# A nanobody against a DUF5655 protein

The starting design is a nanobody that sets CDR2 against an acidic helix and CDR3 beside a strand of its target, a DUF5655 domain-containing protein from Bacteroidota.

Target: MWTCPICAREFTATNQLHSCRERNLGDFLAGKSAHTVDLFDHLITEFLQLAPVKAYPTKSMIALGLKTNFAYVTQLGKNFIDVVFPFDEIYDDNLCFAKIKTVPGTNQHNHHFRMYLKEDINDEVRGFMRKSLEAES

Starting design: EVQLQASGGGLVQAGGSLRLSCAASRSLSDFFRTGWYRQAPGKQRELVASIRFSGRTKYPDSVKGRFAISRDNAENTVYLQMNSLKPEDTAVYYCNTFTFRALDFWGQGTQVTVSS

The predicted pose of the binder on its target:
Amino acid sequence: MWTCPICAREFTATNQLHSCRERNLGDFLAGKSAHTVDLFDHLITEFLQLAPVKAYPTKSMIALGLKTNFAYVTQLGKNFIDVVFPFDEIYDDNLCFAKIKTVPGTNQHNHHFRMYLKEDINDEVRGFMRKSLEAES
Amino acid sequence: EVQLQASGGGLVQAGGSLRLSCAASRSLSDFFRTGWYRQAPGKQRELVASIRFSGRTKYPDSVKGRFAISRDNAENTVYLQMNSLKPEDTAVYYCNTFTFRALDFWGQGTQVTVSS
């Protein structure tokens, strides 16, 4: 078993050739305000209280994963971050999600959370964070 | 795989200073948190300083104000400046990183001995 030191994917052969695109979180965080970086730090800190979550870049966003990807940081804004939770149920009785969009032809319902302040991760949001991780069990 | 090389330990008189270095084999931008831990004989390993990718630092009360963690992203190195050293600071010091991939890596220890 070999883990690529760049993308952390596992392979059976050492130094196996693959389409490894070196994208580091430094590139996503470069040029972002200290406030935005601190929001991302806080989000990861809160998740790490619950499980050993991984954060890594994909094509255009930061994926959060355990066994599979369970959430995405889709935007690092001037004074906010956007986080998407793809659930298989619609949770529309809440105060924290700005919108919910169903991926056409699927049972994937993307719940959009915009975080402006560390305190925006409250007990309601933590409940949805735990729910996202229960799907990983 | 992350390799961490700790250095800078040695013998110093009480009241003196030392700077420890932890050189990483890859960019510090891959690390959520890098920290220094110490273990004295017969004691459990304890955190003495940590720095997160955001720059946020943390220190236990036993070293706060005397120790300072810092980093040089260009050299992929994290430092621990230890001032006003006491005999109680005598220990093997280890650097550790916790990556964004939720993996821990440890360096080999460097001995710090503070004589009275």
């Amino acid at each position: 078993m070999w883990t690529c030191p760049i993308c952390a994917r596992e392979f059976t052969a050492t130094n196996q050739l693959h389409s490894c695109r070196e994208r580091n979180l430094g590139d996503f965080l470069a040029g972002k305000s200290a406030h935005t970086v601190d929001l991302f730090d806080h989000l990861i800190t809160e998740f790490l209280q619950l499980a050993p979550v991984k954060a890594y870049p994909t094509k255009s966003m930061i994926a959060l994963g355990l066994k599979t990807n369970f959430a995405y940081v889709t935007q690092l804004g001037k004074n906010f971050i956007d986080v998407v939770f793809p659930f298989d149920e619609i949770y529309d009785d809440n105060l924290c999600f700005a919108k919910i969009k169903t991926v056409p032809g699927t049972n994937q319902h993307n719940h959009h959370f915009r975080m402006y302040l560390k305190e925006d991760i409250n007990d309601e949001v933590r409940g949805f964070m735990r729910k996202s991780l229960e799907a990983e069990s | 795989e992350v390799q961490l090389q700790a250095s800078g330990g040695g013998l110093v008189q009480a009241g003196g200073s030392l700077r420890l270095s932890c050189a990483a084999s890859r960019s510090l931008s891959d690390f959520f948190r890098t920290g220094w831990y110490r273990q004295a004989p017969g004691k459990q390993r304890e955190l003495v300083a940590s720095i997160r990718f955001s720059g946020r630092t943390k220190y236990p009360d036993s070293v706060k104000g005397r120790f300072a963690i810092s980093r040089d992203n260009a050299e992929n190195t994290v430092y621990l400046q230890m001032n006003s050293l006491k005999p109680e600071d005598t220990a093997v010091y280890y650097c550790n990183t916790f990556t964004f991939r939720a993996l821990d890596f440890w360096g080999q220890g460097t001995q710090v001995t503070v004589s009275s």

Numbering is sequential along each chain. In CDR2, Arg52 and Arg56 form salt bridges with the target's Asp41 and Asp38, and Ser54 hydrogen-bonds to Asp41. The binder's Phe32, Phe53, Phe98 and Phe100 cover largely hydrophobic surface.

All structures and outcomes here come from computation, and none from experiment. Each mutant is made from, and compared with, the best design so far: the incumbent.

## The acidic helix

What happens when D30G, R52S and R56Y are made together?

Prediction: Affinity falls, and the model cannot place the binder reliably. Asp30 only grazed the target, but both arginines paired with its aspartates. Losing those salt bridges may matter, though the changes cannot be separated.

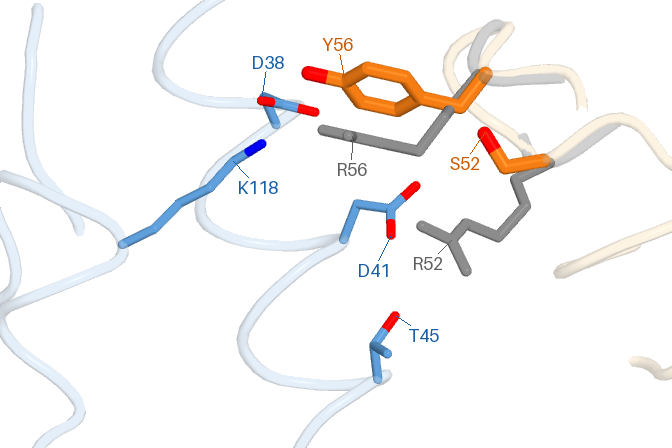
R56Y and R52S, overlaid on the earlier pose, with old side chains gray, new ones orange and the target's Asp38, Asp41, Thr45 and Lys118 blue. Throughout, dashed lines are the polar contacts of just the one model drawn; the text counts only contacts that most of the models share.

What about R52K alone?

Prediction: The change is expected to reduce affinity. Lysine keeps the salt bridge to the target's Asp41 and adds a hydrogen bond to its Thr45, but the binder's Phe53 loses touch with Phe40 and Asp41. Conserving charge apparently does not conserve the loop's fit.

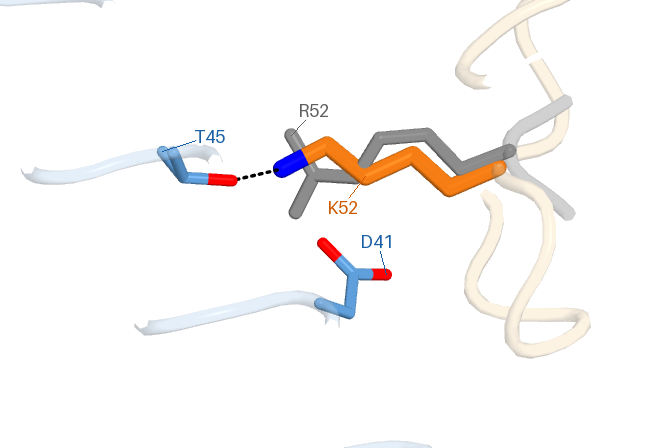
R52K beside the target's Asp41 and Thr45.

## CDR1

How does F31L fare?

Prediction: It is beneficial, and the mutant becomes the incumbent. Neither side chain touches the target steadily. The binder's neighbouring Asp30, however, settles against the target's Asn24 and hydrogen-bonds to the Gly26 backbone, which suggests an indirect effect through loop shape.

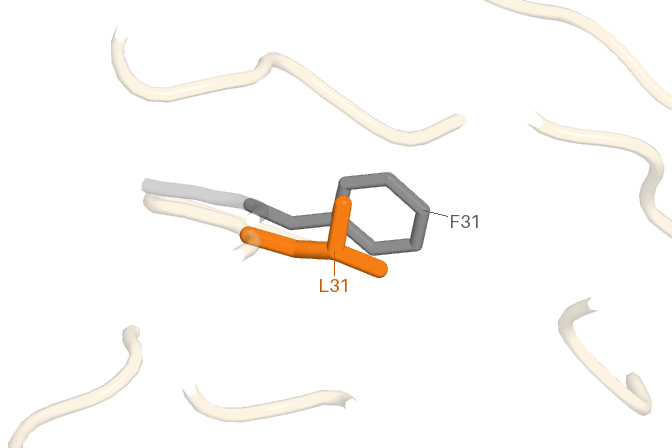
F31L, with no target residue near enough to draw.

## Between helix and strand

Suppose R52H, F100S and A102G are combined. What follows?

Prediction: Binding is far less likely, by the model, and no dependable pose emerges. Phe100 lay against the target's Leu25, Phe40 and Ala55, a nonpolar patch that serine would cover poorly. Arg52's salt bridge and Ala102's contact with the target's Pro52 are also at stake, so the blame cannot be assigned.

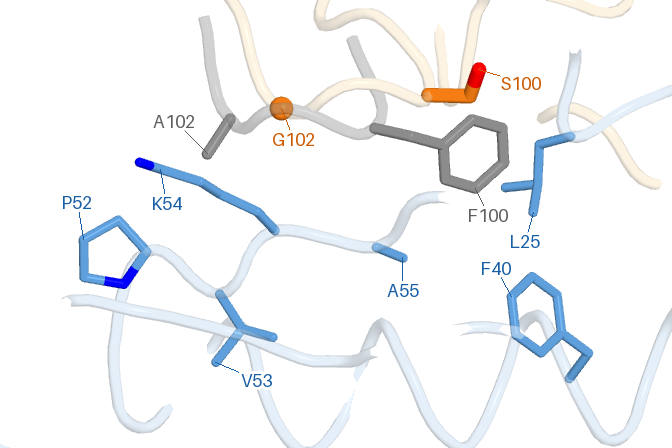
F100S and A102G, overlaid on the earlier pose, near the target's Leu25, Phe40, Pro52 and Ala55.

And T34I with R52T and F98L?

Prediction: The set is about neutral, so the incumbent stays. Position 34 makes no steady contact either way, and Leu98 only brushes the target's Leu48, where phenylalanine rested. Thr52 replaces the salt bridge to Asp41 with a hydrogen bond, while the binder's Arg56 takes up that ionic pairing, perhaps compensating.

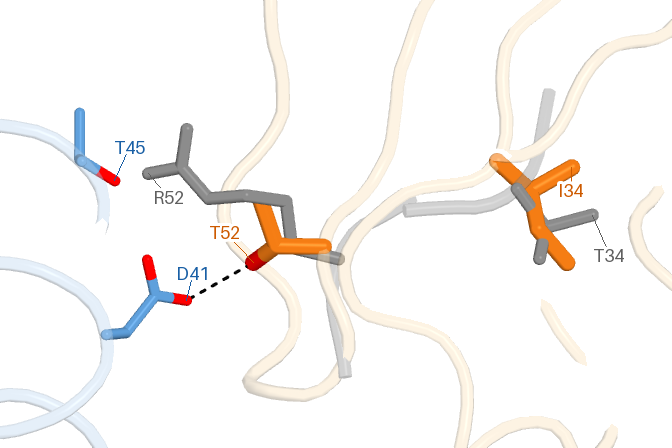
R52T and T34I, with the target's Asp41 and Thr45.

Where do F53I, R101L and A102S take the design?

Prediction: Affinity rises, and all three are carried forward. Ile53 keeps the target's Leu29 and Asp41 but gives up Val37 and Phe40, while the binder's Phe32 and Ser54 gain contacts along that helix. Leu101 lies against the target's Lys54 as well as Tyr56. Ser102 keeps alanine's contact with the target's Pro52 and adds a hydrogen bond to its Val53 backbone. Closer fit on both sides is plausible, but no change earns the credit alone.

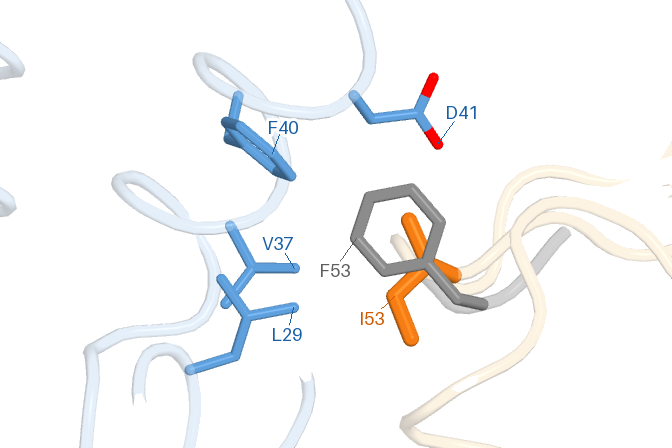
F53I among the target's Leu29, Val37, Phe40 and Asp41.

What does F100L do by itself?

Prediction: It is strongly deleterious. Leucine preserves the backbone hydrogen bond to the target's Ala55 but trades Leu25 and Phe40 for Ile44. The binder's Ile53 picks up Leu25, yet its Phe32, Leu101 and Ser102 all lose contacts. The aromatic ring seems to seat the surrounding interface in a way that a smaller hydrophobic group cannot.

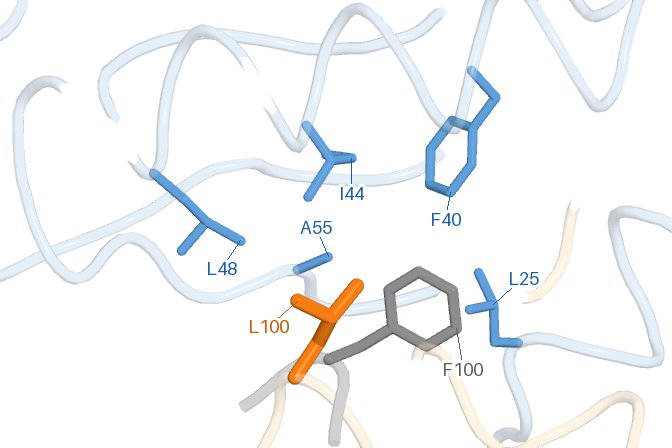
F100L with the target's Leu25, Phe40, Ile44, Leu48 and Ala55.

And S54Q by itself?

Prediction: Affinity falls steeply, and the binder's placement becomes uncertain. Serine nestled against the target's Asp38 and Asp41, bonding to the latter through both side chain and backbone. Glutamine is also polar, but probably too long for so close an approach.

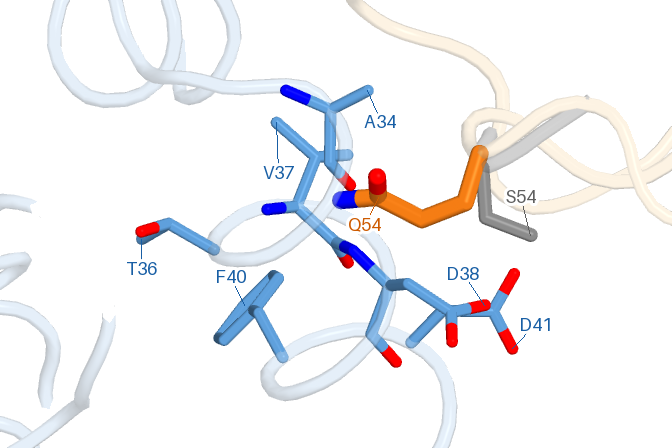
S54Q, overlaid on the earlier pose, near the target's Val37, Asp38, Phe40 and Asp41.

## Around the target's Leu48 and Pro52

What comes of F32M, F100L and S102Y?

Prediction: They are expected to reduce affinity greatly, leaving no trustworthy pose. Phe32 covered the target's Asp41, Ile44 and Leu48, and Ser102 bonded to its backbone. F100L was already damaging alone, so we learn little about the other changes.

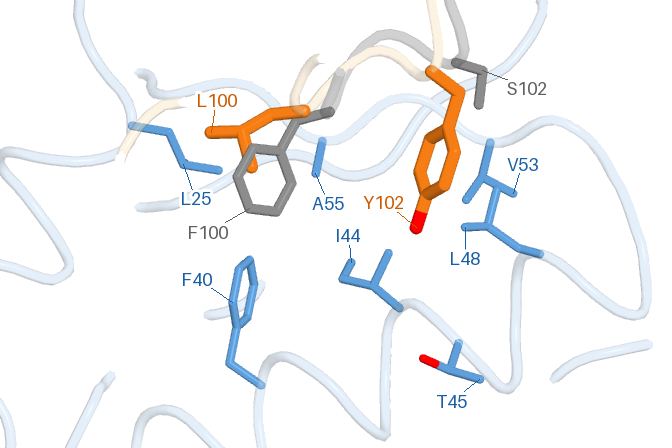
F100L and S102Y, overlaid on the earlier pose, near the target's Leu25, Phe40, Val53 and Ala55.

How about F32I, F98L and S102L?

Prediction: This mutant is much less likely to bind, by the model, which settles on no clear arrangement. Both rings touching the target's Leu48 go, as does serine's hydroxyl. Since F98L appeared in a neutral mutant, suspicion leans toward the other changes.

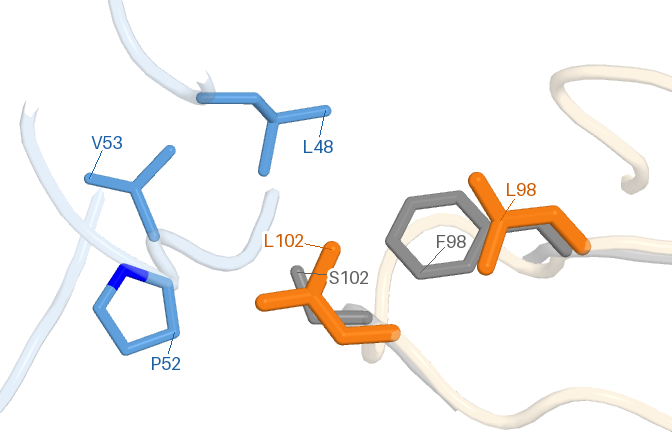
S102L and F98L by the target's Leu48, Pro52 and Val53.

What if the changes are S29H, R52K and S102V?

Prediction: The combination is highly deleterious, with no reliable docking. The binder's Ser29 only skimmed the target's Gly26 and Leu29. R52K was unfavorable alone, and valine's side chain cannot hydrogen-bond to the target's Val53 backbone, so either may contribute.

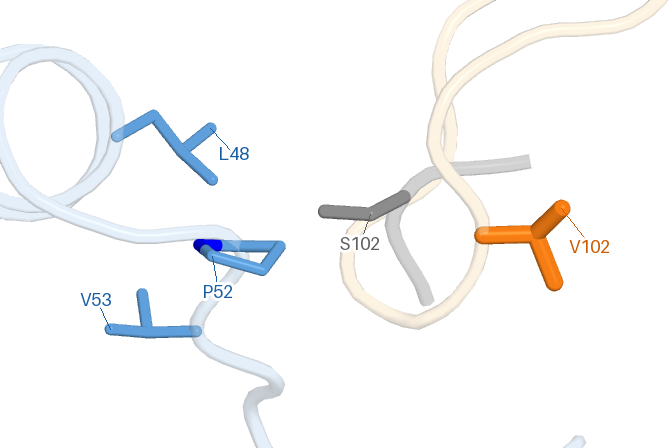
S102V beside the target's Leu48, Pro52 and Val53.

## The helix face and the strand edge

What is the effect of R52Q, F98L and D104E?

Prediction: They are expected to enhance affinity, and this mutant takes over as incumbent. Gln52 swaps the salt bridge for hydrogen bonds to the target's Asp41 and Thr45. Leu98 scarcely reaches Leu48, and position 104 still makes no steady contact. The binder's Ser54 gains the target's Val37, and Ser102 adds a bond to its Pro52 backbone, while Arg56 loses its salt bridge with Asp38. Well-placed neutral groups can apparently stand in for ion pairs, though no change is isolated.

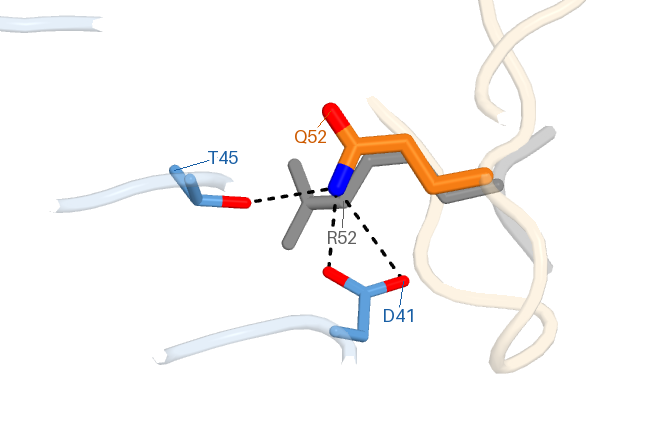
R52Q with the target's Asp41 and Thr45.

How do R56A, L101F and L103A compare?

Prediction: Affinity drops sharply, and the pose is unresolved. Arg56 had only glancing contacts and Leu103 no steady ones, whereas Leu101 fitted against the target's Ala8, Lys54 and Tyr56. A ring may be too bulky there, although indirect effects of the alanines remain possible.

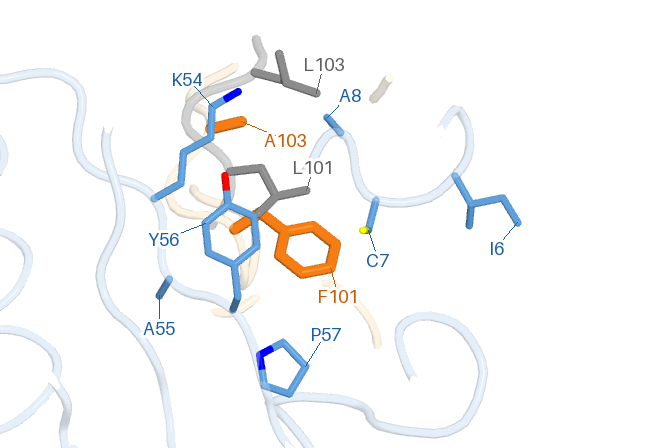
L101F and L103A, with the target's Ala8, Lys54 and Tyr56.

What do R26P, L101K and S102D bring?

Prediction: Binding becomes far less likely, by the model, and no convincing complex forms. Arg26 hardly met the target's Asn24, but proline could reshape CDR1. Lysine would bring positive charge near the target's Lys54, and aspartate would face backbone carbonyls to which it cannot normally donate a hydrogen bond. Any of these could be responsible.

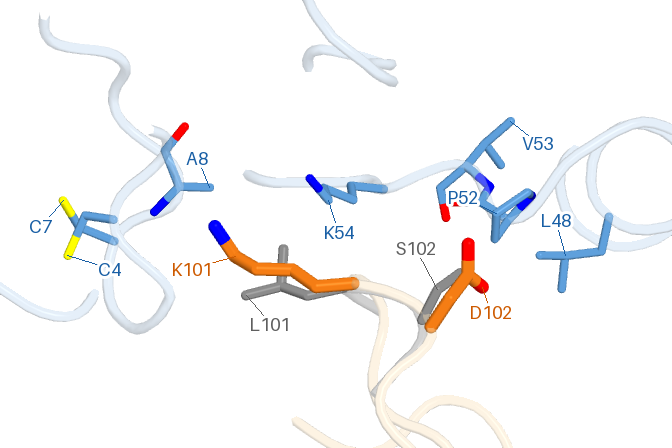
L101K and S102D, overlaid on the earlier pose, near the target's Ala8, Pro52, Val53 and Lys54.

And what of S54L, F100L and L101A?

Prediction: The set is severely deleterious, and the model finds no secure placement. Ser54 loses the hydroxyl that bonded to the target's Asp41, and alanine offers less surface to its Lys54 and Tyr56. Still, F100L alone could account for a large loss.

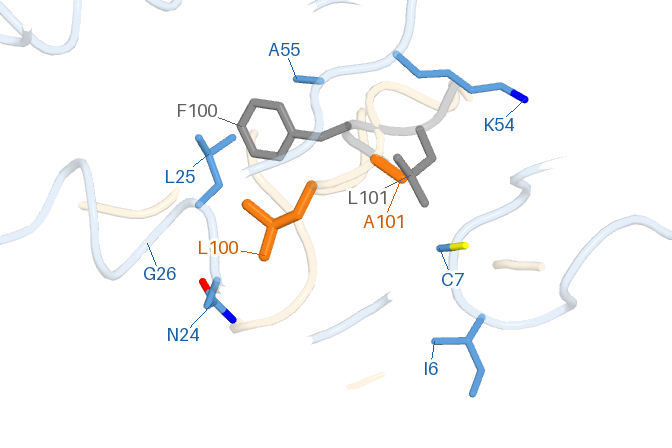
F100L and L101A near the target's Leu25, Lys54 and Ala55.

## What the target asks of a binder

The best design overall carries F31L, R52Q, F53I, F98L, R101L, A102S and D104E. It is predicted to bind far better than the start, with a confidently modelled interface.

Final design: EVQLQASGGGLVQAGGSLRLSCAASRSLSDLFRTGWYRQAPGKQRELVASIQISGRTKYPDSVKGRFAISRDNAENTVYLQMNSLKPEDTAVYYCNTLTFLSLEFWGQGTQVTVSS

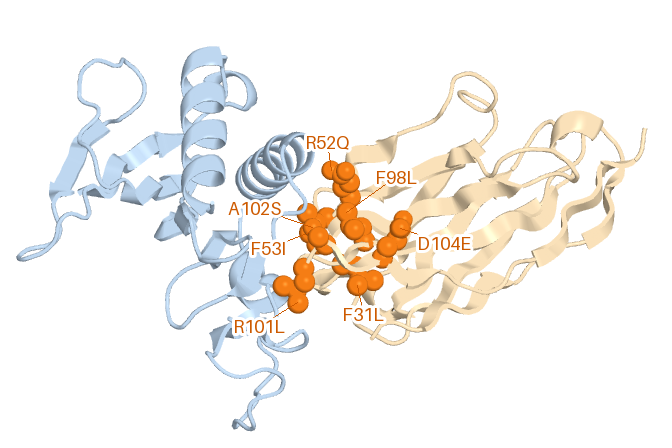
The final complex, with the target pale blue, the binder pale orange and the changed side chains as orange spheres.

The predictions most clearly favor keeping the binder's aromatic Phe100 against the target's Leu25, Phe40 and Ala55, and its small, polar Ser54 against Asp41. Leucine at 31 helps, apparently indirectly.

Evidence from combined changes also favors Phe32 over the target's Ile44 and Leu48, and neutral Gln52 bonding to its Asp41 and Thr45. Aliphatic side chains suit binder positions 53 and 101, and serine at 102 offers a hydroxyl to the target's backbone.

The predictions argue against leucine at 100, glutamine at 54 and lysine at 52, and more tentatively against bulky or charged replacements at 101 and 102. Acidic as the helix is, they favor close fit and hydrogen bonds there without requiring a salt bridge.